A minibinder against phycocyanobilin lyase subunit beta

The target was the beta subunit of a bacterial phycocyanobilin lyase. The site lay mostly on its helices, where aromatic and aliphatic side chains sat among positively charged arginines and lysines.

Target sequence: MTDRLSQLIQAVEEADSSKLLLEAVQNLAAARLEGAIPILIEALSYNNPGAAVASVDGLILLGSAAVPPLLELLDMHNYTARAWAIRALAGIGDPRGLVTLLGVATADFAMSVRRAAVKGLGTMKWHWFPDELREIAQEEALDALLFVAQQDEEWVVRYASVVGLQSLAIAIAEAHPTWLAEIQTQFNLMSCNDEVLAIRGRVCVAQQKLQQKIQQLKSDSFHKSIEIKETEEKKSPLTSNDWQDILNQLYEIKRQERINSGSEGDPRRFQQLAAAITETNN

Starting binder, 91 residues: MDLDIDKFLRKAEDLIDDKDDEMEEPIRNTLSLLEAMSDGDPGIDPKEILEAVNEFADVLYEAVTSSDEYEEAFDIVDDFLDFIDINSNLI

Folding the sequences together gives this model.
């Protein structure tokens, strides 16, 4: 194993053509070795788009182990690798990428990056979030996805926002019927008004999926017994500090929204939640 | 991600039930453009492919009549858009 990782890294370091570099990165990415993460992240900066795609795929397969170094990369001024790092974060779906994806979805100049972000917002690992923080995060994701569905000028990005909204709606359908109704209202408007027929058709699919979910929820309530609390072993690798950082970032988003629109946010809600998260995770 | 053109063609033809030959041409045109992109043809314009995918989606939307068929049709469209994103510079 150590020999294999060393051989794969050596092949990347010794590659003297773009074709050899691509092959070496593909082999390293396919090996699914956590020790490869630093080299896979470095490959995002090599100015070799094939190697960057292979590295993103490998980082997604490695999952949450790749998230801290990806976030560190984003804190640097490496604009060549930034878009690839965002694609990897979107594909991983780890909550530590949430606020980055929220910002990218509504503001990135690259439609391919916006497309990846809106799909990632829909498939975020919501079940890892503490309950009240999950609700805050899902509401922000809903707002960002609705904004993109309503405002993005590129139809491939609006199409992706429908996919993201479908995924979010399924995740929130039981707990948040009001938010589900907002999504259904948006889908009704798009089915009638979007100029692009592919979007109208995709909305129809999303609406059918939501009806299937609603029927499933009705059926489950008839057969409800003491259901399983699945074993509550924490499946999240996130620490109390990670959740606190996410909460602080969401608080800042709400604070900026209040300043821009004059709406209020109650900072005590976030302070109370921060205390509750610390107490629960300690 | 590899696109299996023959698999998607067969699936798309099953969905339209081949009752209207004019519906087949947008499907074949889209698949031809996607195959040319996959082969690295430098003359392929991603914007042209996106327009073809939109026409393809329209044909499938008109041809299908059941919930299961709609879901299958737009899984194909989802896959085409992902393939185009990976194999082109949509950015």
């Amino acid at each position: 194993m150590t020999d294999r990782l060393s051989q794969l890294i050596q092949a990347v370091e010794e590659a003297d053509s773009s074709k050899l570099l691509l092959e070496a990165v593909q082999n390293l990415a396919a090996a699914r070795l956590e020790g490869a993460i630093p080299i896979l992240i470095e490959a995002l900066s090599y100015n070799n788009p094939g190697a960057a795609v292979a590295s993103v795929d490998g980082l997604i397969l490695l999952g949450s182990a790749a998230v801290p170094p990806l976030l560190e990369l984003l804190d640097m001024h490496n604009y060549t690798a930034r878009a690839w790092a965002i694609r990897a974060l979107a594909g991983i779906g780890d909550p530590r990428g949430l606020v980055t994806l929220l910002g990218v979805a509504t503001a990135d100049f690259a439609m391919s990056v916006r497309r990846a972000a809106v799909k990632g917002l829909g498939t975020m690992k919501w079940h890892w979030f503490p309950d009240e923080l999950r609700e805050i995060a899902q509401e922000e994701a809903l707002d960002a996805l609705l904004f993109v569905a309503q405002q993005d000028e590129e139809w491939v990005v609006r199409y992706a926002s429908v996919v993201g909204l479908q995924s979010l709606a399924i995740a929130i359908a039981e707990a948040h019927p009001t938010w589900l109704a907002e999504i259904q209202t948006q889908f009704n408007l798009m089915s009638c008004n979007d100029e692009v027929l592919a979007i109208r058709g995709r909305v129809c699919v999303a609406q059918q999926k939501l009806q299937q979910k609603i029927q499933q929820l009705k059926s489950d309530s008839f057969h409800k017994s003491i259901e399983i609390k699945e074993t509550e072993e924490k499946k999240s690798p996130l620490t109390s500090n990670d959740w606190q950082d996410i909460l602080n970032q969401l608080y800042e988003i709400k604070r900026q929204e209040r300043i821009n629109s004059g709406s209020e946010g109650d900072p005590r809600r976030f302070q109370q939640l921060a205390a509750a998260i610390t107490e629960t995770n300690n | 991600m590899d696109l299996d053109i023959d698999k998607f063609l067969r699936k798309a033809e099953d969905l339209i039930d081949d009752k209207d030959d004019e519906m087949e041409e947008p499907i074949r045109n889209t698949l031809s453009l996607l195959e040319a992109m996959s082969d690295g043809d430098p003359g392929i314009d991603p914007k042209e492919i996106l327009e073809a995918v939109n026409e393809f989606a329209d044909v499938l939307y008109e041809a299908v009549t059941s919930s299961d068929e709609y879901e299958e049709a737009f899984d194909i469209v989802d896959d085409f858009l992902d393939f185009i994103d990976i194999n082109s510079n949509l950015i």

The binder met the target through its third and fourth helices. Helix 3 lay against target W155, V156 and the stretch from L197 to C204, while helix 4 ran from target Q208 and K209 past Y159 and R202 to R115 and K119. The structures and the effects of each mutation were computed, not measured. Each design was made by mutating the best binder so far, called the reference, and was compared with it.

The first design changed L to V at position 9, in helix 1, and I to N at position 86, in helix 4. Neither original residue had steady contact with the target. The modelled interface improved, and this became the reference. V9 made no steady contact either, but N86 rested against target V53 and hydrogen-bonded to target R87, which also gained a backbone hydrogen bond with binder D85. Helix 3 lost some contacts. An amide can accept a hydrogen bond from arginine where isoleucine cannot, a plausible benefit, although the two mutations were not separated.

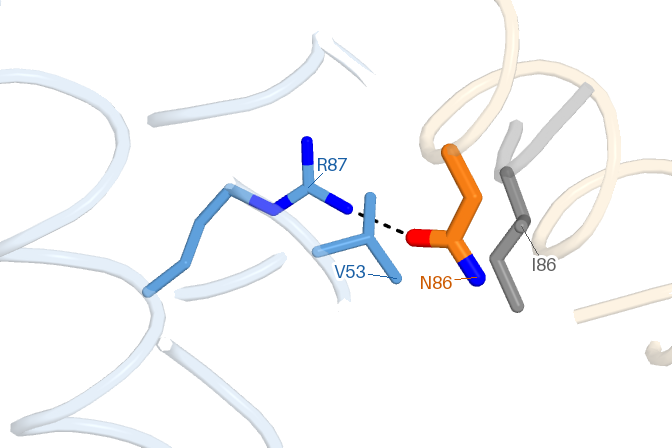
I to N at position 86 beside target V53 and R87, with the old side chain gray, the new one orange and target residues blue. Only one of the repeated predictions is pictured each time, with dashes for its possible hydrogen bonds; the text counts only contacts that most of the models share.

Next came E to Q at position 71, in helix 4, where the glutamate had formed a salt bridge with target K209. This improved the modelled interface and was carried forward. Q71 hydrogen-bonded to the same lysine, so a neutral polar group apparently sufficed at this end of the site. The contacts did not explain why it was preferred.

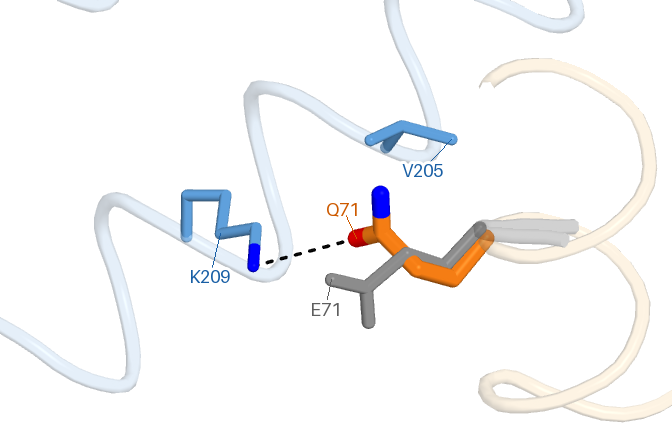
E to Q at position 71, with target V205 and K209.

The third design combined F to L at position 8, I to V at position 49, N to R at position 54 and D to S at position 58. The first two had no regular target partner; in helix 3, N54 had touched target W155 and D58 target L197. The modelled interface improved, and all four mutations entered the reference. R54 kept target W155 and also reached V196, while S58 stayed on target L197, now joined by binder E62. Some helix 4 contacts dropped away. Arginine's long side chain may have covered more of this nonpolar patch, but no mutation could be credited alone.

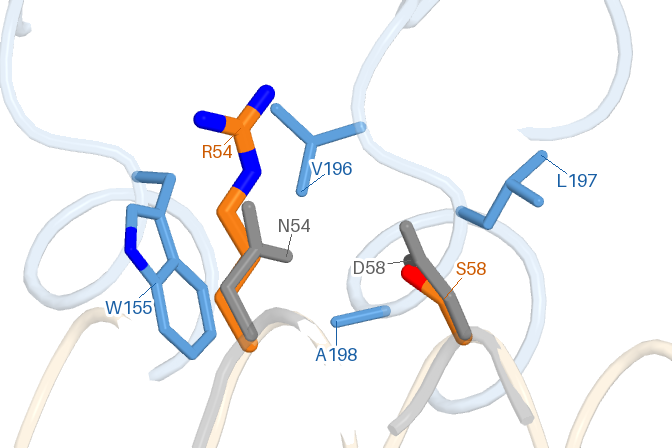
N to R at position 54 and D to S at position 58, with target W155, V196, L197 and A198.

D to S at position 2, a loop residue outside the interface, was paired with D to M at position 85. In helix 4, D85 had touched target S112, formed a salt bridge with target R115 and shared a backbone hydrogen bond with target R87. The modelled interface deteriorated, and the reference stood. M85 kept those neighbours but merely lay against R115. Methionine may have offered too little in return for the lost charge pair, though position 2 could also have contributed.

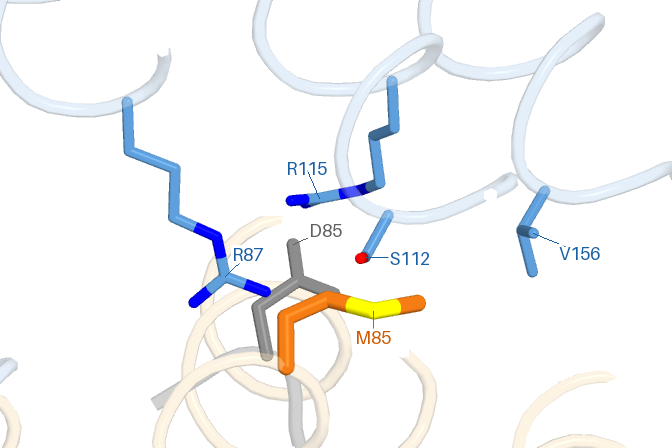
D to M at position 85, with target R87, S112, R115 and V156.

Another design changed Y to D at position 70 and L to R at position 81, both in helix 4. Y70 had rested on target C204, and L81 on target W155 and Y159. The modelled interface deteriorated sharply, and both mutations were dropped. The binder could no longer be placed reliably, leaving no new contacts to read. Putting charges against these largely nonpolar partners was a likely cause.

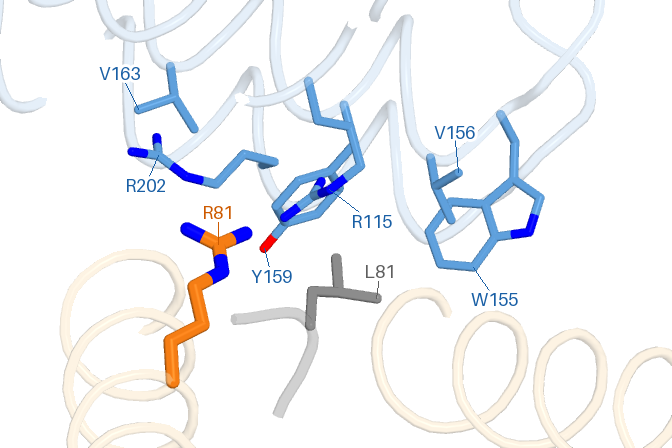
L to R at position 81, overlaid on the reference pose near target W155, Y159, R115 and R202.

D to S at position 78 came with D to E at position 85. D78, midway along helix 4, had packed against and hydrogen-bonded to target Y159 and formed a salt bridge with target R202; D85 had paired with target R115. A large deterioration of the modelled interface followed, so the reference was kept. The binder shifted, and neither new residue held a steady contact. Serine cannot form a salt bridge, which may have mattered, but the longer acid at 85 could not be excluded.

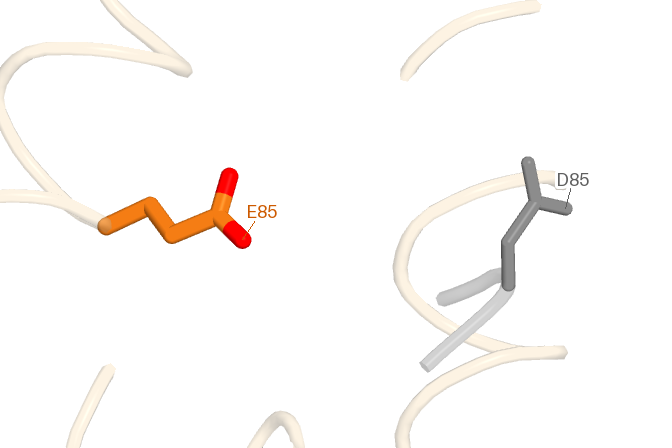
D to E at position 85, with the old binder laid onto the new pose and no target residue near enough to draw.

The next mutations were A to R at position 57 and F to Y at position 74. A57, in helix 3, had touched target A198, while F74, in helix 4, had nestled among target Y159, A198, G201, R202 and V205. Here the modelled interface deteriorated severely, and the design was set aside. Its position on the target was uncertain. Both residues had faced target A198, so there may have been too little room for an arginine, an added hydroxyl, or both.

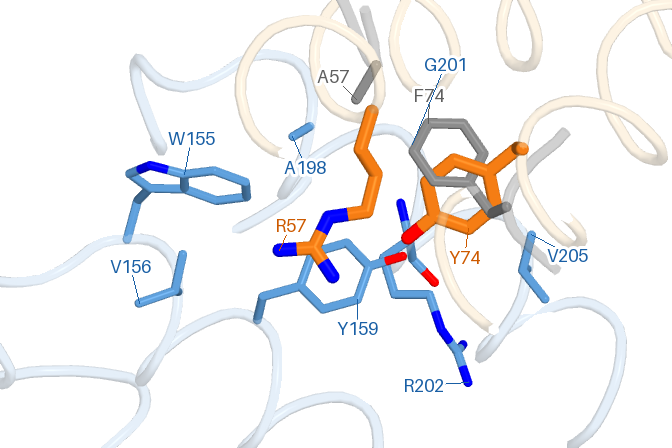
F to Y at position 74 and A to R at position 57, overlaid on the reference pose near target Y159, A198, G201, R202 and V205.

One design joined E to D at position 62, V to A at position 77, L to V at position 81 and D to S at position 82. E62 had touched target L197, V77 target Y159, and L81 target W155 and Y159, while D82 had formed salt bridges with target R115 and K119. The modelled interface deteriorated greatly, and none was kept. No dependable arrangement emerged. Every side chain had shrunk, probably thinning the packing on the aromatic rings just as a complementary charge was removed.

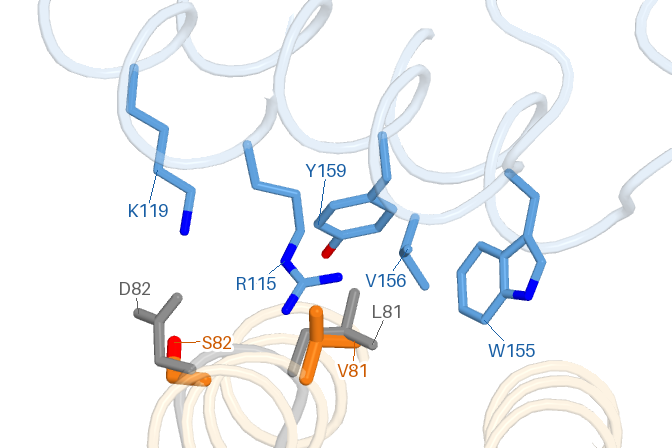
L to V at position 81 and D to S at position 82, with target R115, K119, W155, V156 and Y159.

Y to F at position 70 was then combined with D to F at position 85. The tyrosine had touched target C204, and the aspartate target R87, S112 and R115. The modelled interface was essentially unchanged, so the reference stayed. F70 lay on target G201 and C204, and F85 on target S112, R115 and V156. The salt bridge at 85 thus seemed dispensable here, perhaps because added packing by either ring made up for it.

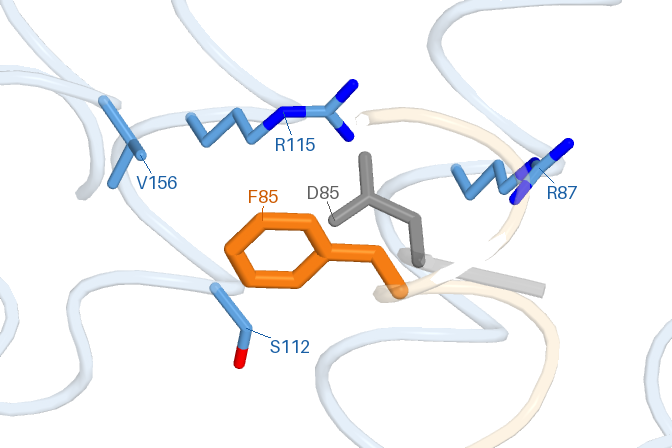
D to F at position 85, with target R87, S112, R115 and V156.

D to W at position 85 was paired with L to Y at position 90. D85 had its salt bridge to target R115, while L90, in a loop, had only grazed target A110 and S112. The pair made the modelled interface deteriorate and was discarded. W85 kept the backbone hydrogen bond with target R87 and lay against target M111, S112 and R115, but Y90 found no steady partner. The new packing may not have repaid the lost charge, or the loop mutation may have carried its own cost.

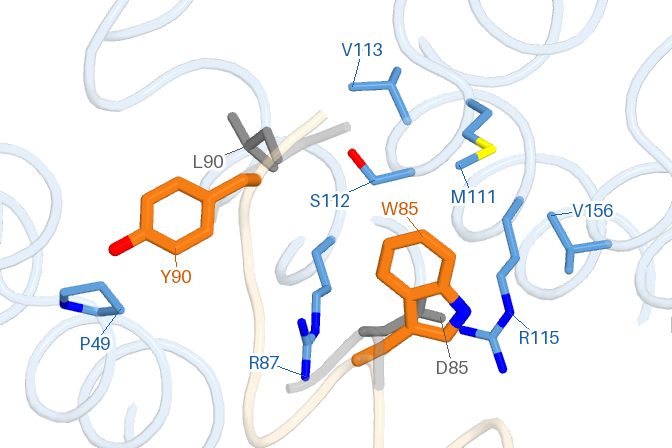
D to W at position 85 and L to Y at position 90, with target residues including R87, M111, S112 and R115.

D to R at position 78 was tried alone, replacing the acid that had engaged target Y159 and R202. The modelled interface deteriorated steeply, and the aspartate was retained. R78 made no lasting contact, and the binder moved, with binder A57, Y61 and F74 losing their contacts to target A198, L197 and Y159, respectively. Reversing the charge beside target R202 probably turned attraction into repulsion.

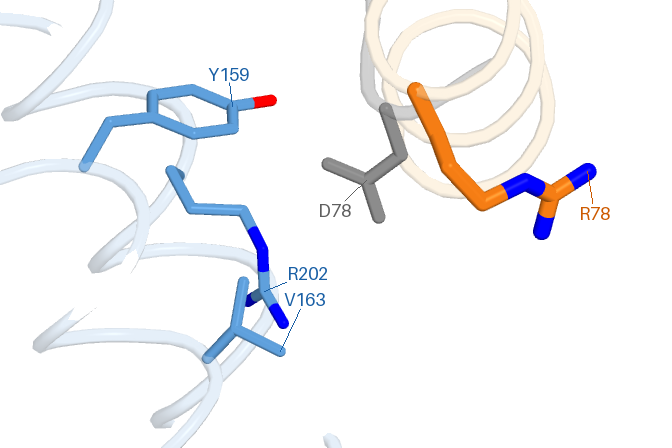
D to R at position 78, with target Y159, V163 and R202.

A to G at position 57 removed the methyl group that had rested on target A198. The modelled interface held level, and the reference remained. G57 only brushed that alanine. Elsewhere, binder Y70 reached target G201 and binder L90 reached target T80 and W84, while binder D85 left target S112. The methyl apparently mattered little, or these adjustments offset its loss.

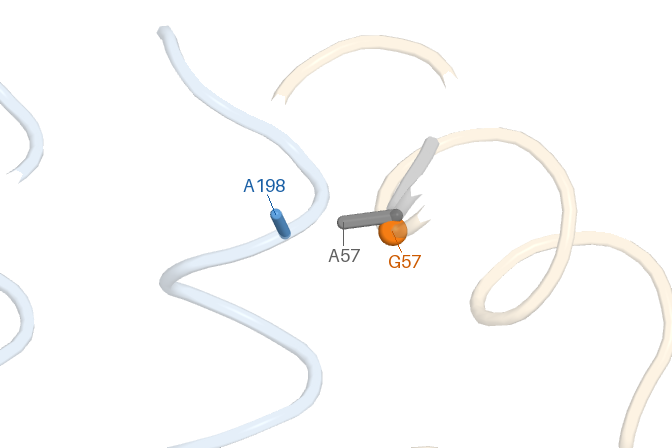
A to G at position 57, with target A198.

L to W at position 50 enlarged a helix 3 residue that had touched target V156. This left the modelled interface much as it was and was not adopted. W50 kept that contact and added target M111; binder L90 again reached target T80 and W84, and binder D85 again left target S112. There seemed to be room for a large ring, but no net reward for it.

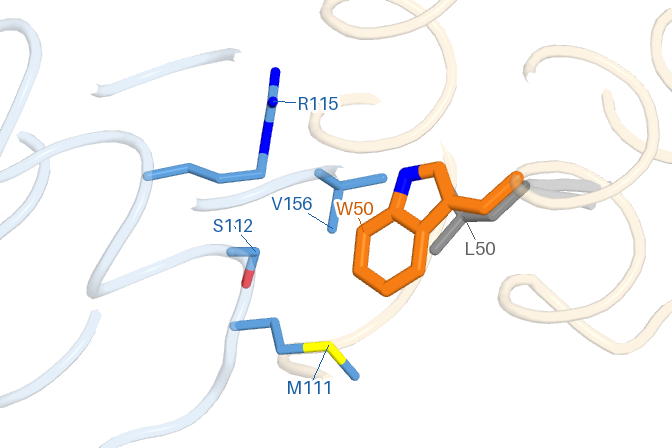
L to W at position 50, with target M111, S112, R115 and V156.

R to K at position 54 accompanied F to R at position 74. R54 had lain on target W155 and V196, and F74 between target Y159 and the helix bearing R202. The modelled interface deteriorated drastically, and the reference stood. The prediction gave no trustworthy placement. Lysine preserved the charge at 54, so the likelier cause was trading an enclosed ring for a positive charge near target R202, though this was not isolated.

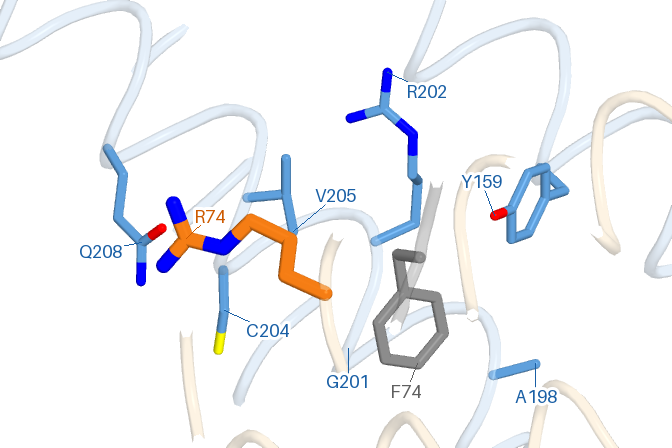
F to R at position 74, overlaid on the reference pose near target Y159, A198, G201, R202 and V205.

K to P at position 47 came with D to E at position 78. K47, in helix 3, had made only glancing contact with target M111, whereas D78 had bonded to target Y159 and R202. The modelled interface deteriorated, so neither was kept. P47 had no steady contact, and E78 still touched target Y159 but lacked the hydrogen bond and salt bridge. Side-chain length therefore seemed to matter as well as charge, although proline might also have disturbed its helix.

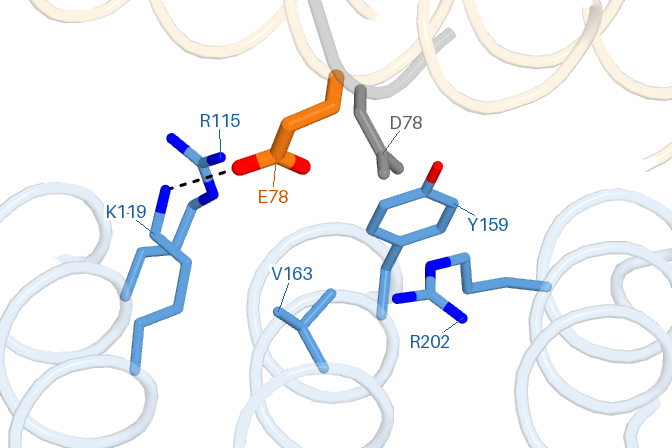
D to E at position 78, with target R115, K119, Y159, V163 and R202.

A further design combined E to S at position 51, R to Q at position 54, S to E at position 67 and Y to F at position 70. E51 had no steady partner, R54 had touched target W155 and V196, S67 had hydrogen-bonded to target Q208, and Y70 had touched target C204. The modelled interface neither improved nor deteriorated appreciably, leaving the reference in place. S51 stayed unengaged, Q54 kept the arginine's partners, E67 lay against target Q208 without the hydrogen bond, and F70 covered target G201 and C204. Reach may thus have counted for more than charge at 54.

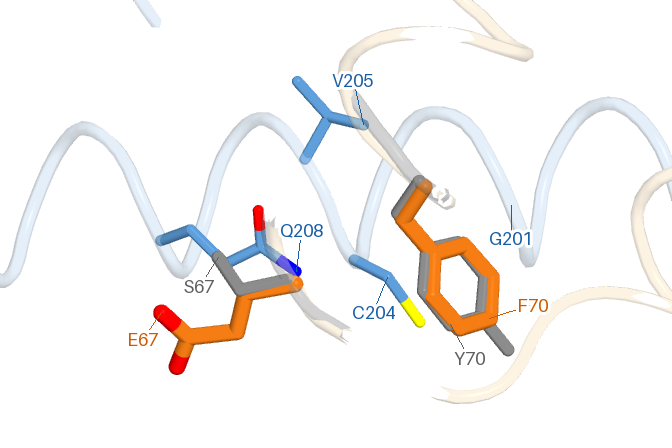
Y to F at position 70 and S to E at position 67, with target G201, C204, V205 and Q208.

The best design overall was the third, whose modelled interface was confidently predicted and greatly improved over the start. It carried the new residues L8, V9, V49, R54, S58, Q71 and N86. In this complex, binder Q71 hydrogen-bonded to target Q208 rather than K209.

Final binder: MDLDIDKLVRKAEDLIDDKDDEMEEPIRNTLSLLEAMSDGDPGIDPKEVLEAVREFASVLYEAVTSSDEYQEAFDIVDDFLDFIDNNSNLI

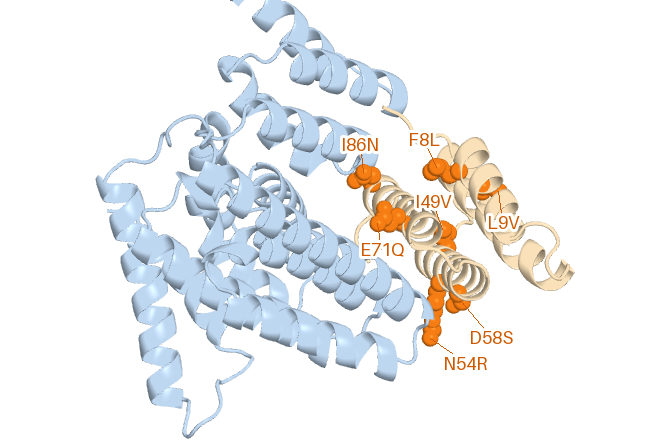
The whole final complex, with the target pale blue, the binder pale orange and side chains that differ from the start as orange spheres.

The predictions favored a binder whose helix 4 matched both the nonpolar and the basic parts of the site. The clearest preference was aspartate at 78, facing target Y159 and R202. Around it they favored phenylalanine at 74, hydrophobic residues at 77 and 81 against the target's aromatic rings, and an acid at 82 for target R115 and K119, though that evidence came from combined mutations. Toward the edges, they favored glutamine at 71 and, less certainly, asparagine at 86 and a long side chain at 54. Aspartate suited 85, where a design with phenylalanine held level and those with methionine or tryptophan fell behind. Binder positions 50, 67 and 70 allowed some variation, and 57 accepted glycine. The changes to avoid, by these predictions, were removing, lengthening or reversing the acid at 78, putting charges at 57, 70, 74 or 81, and trimming several central side chains at once.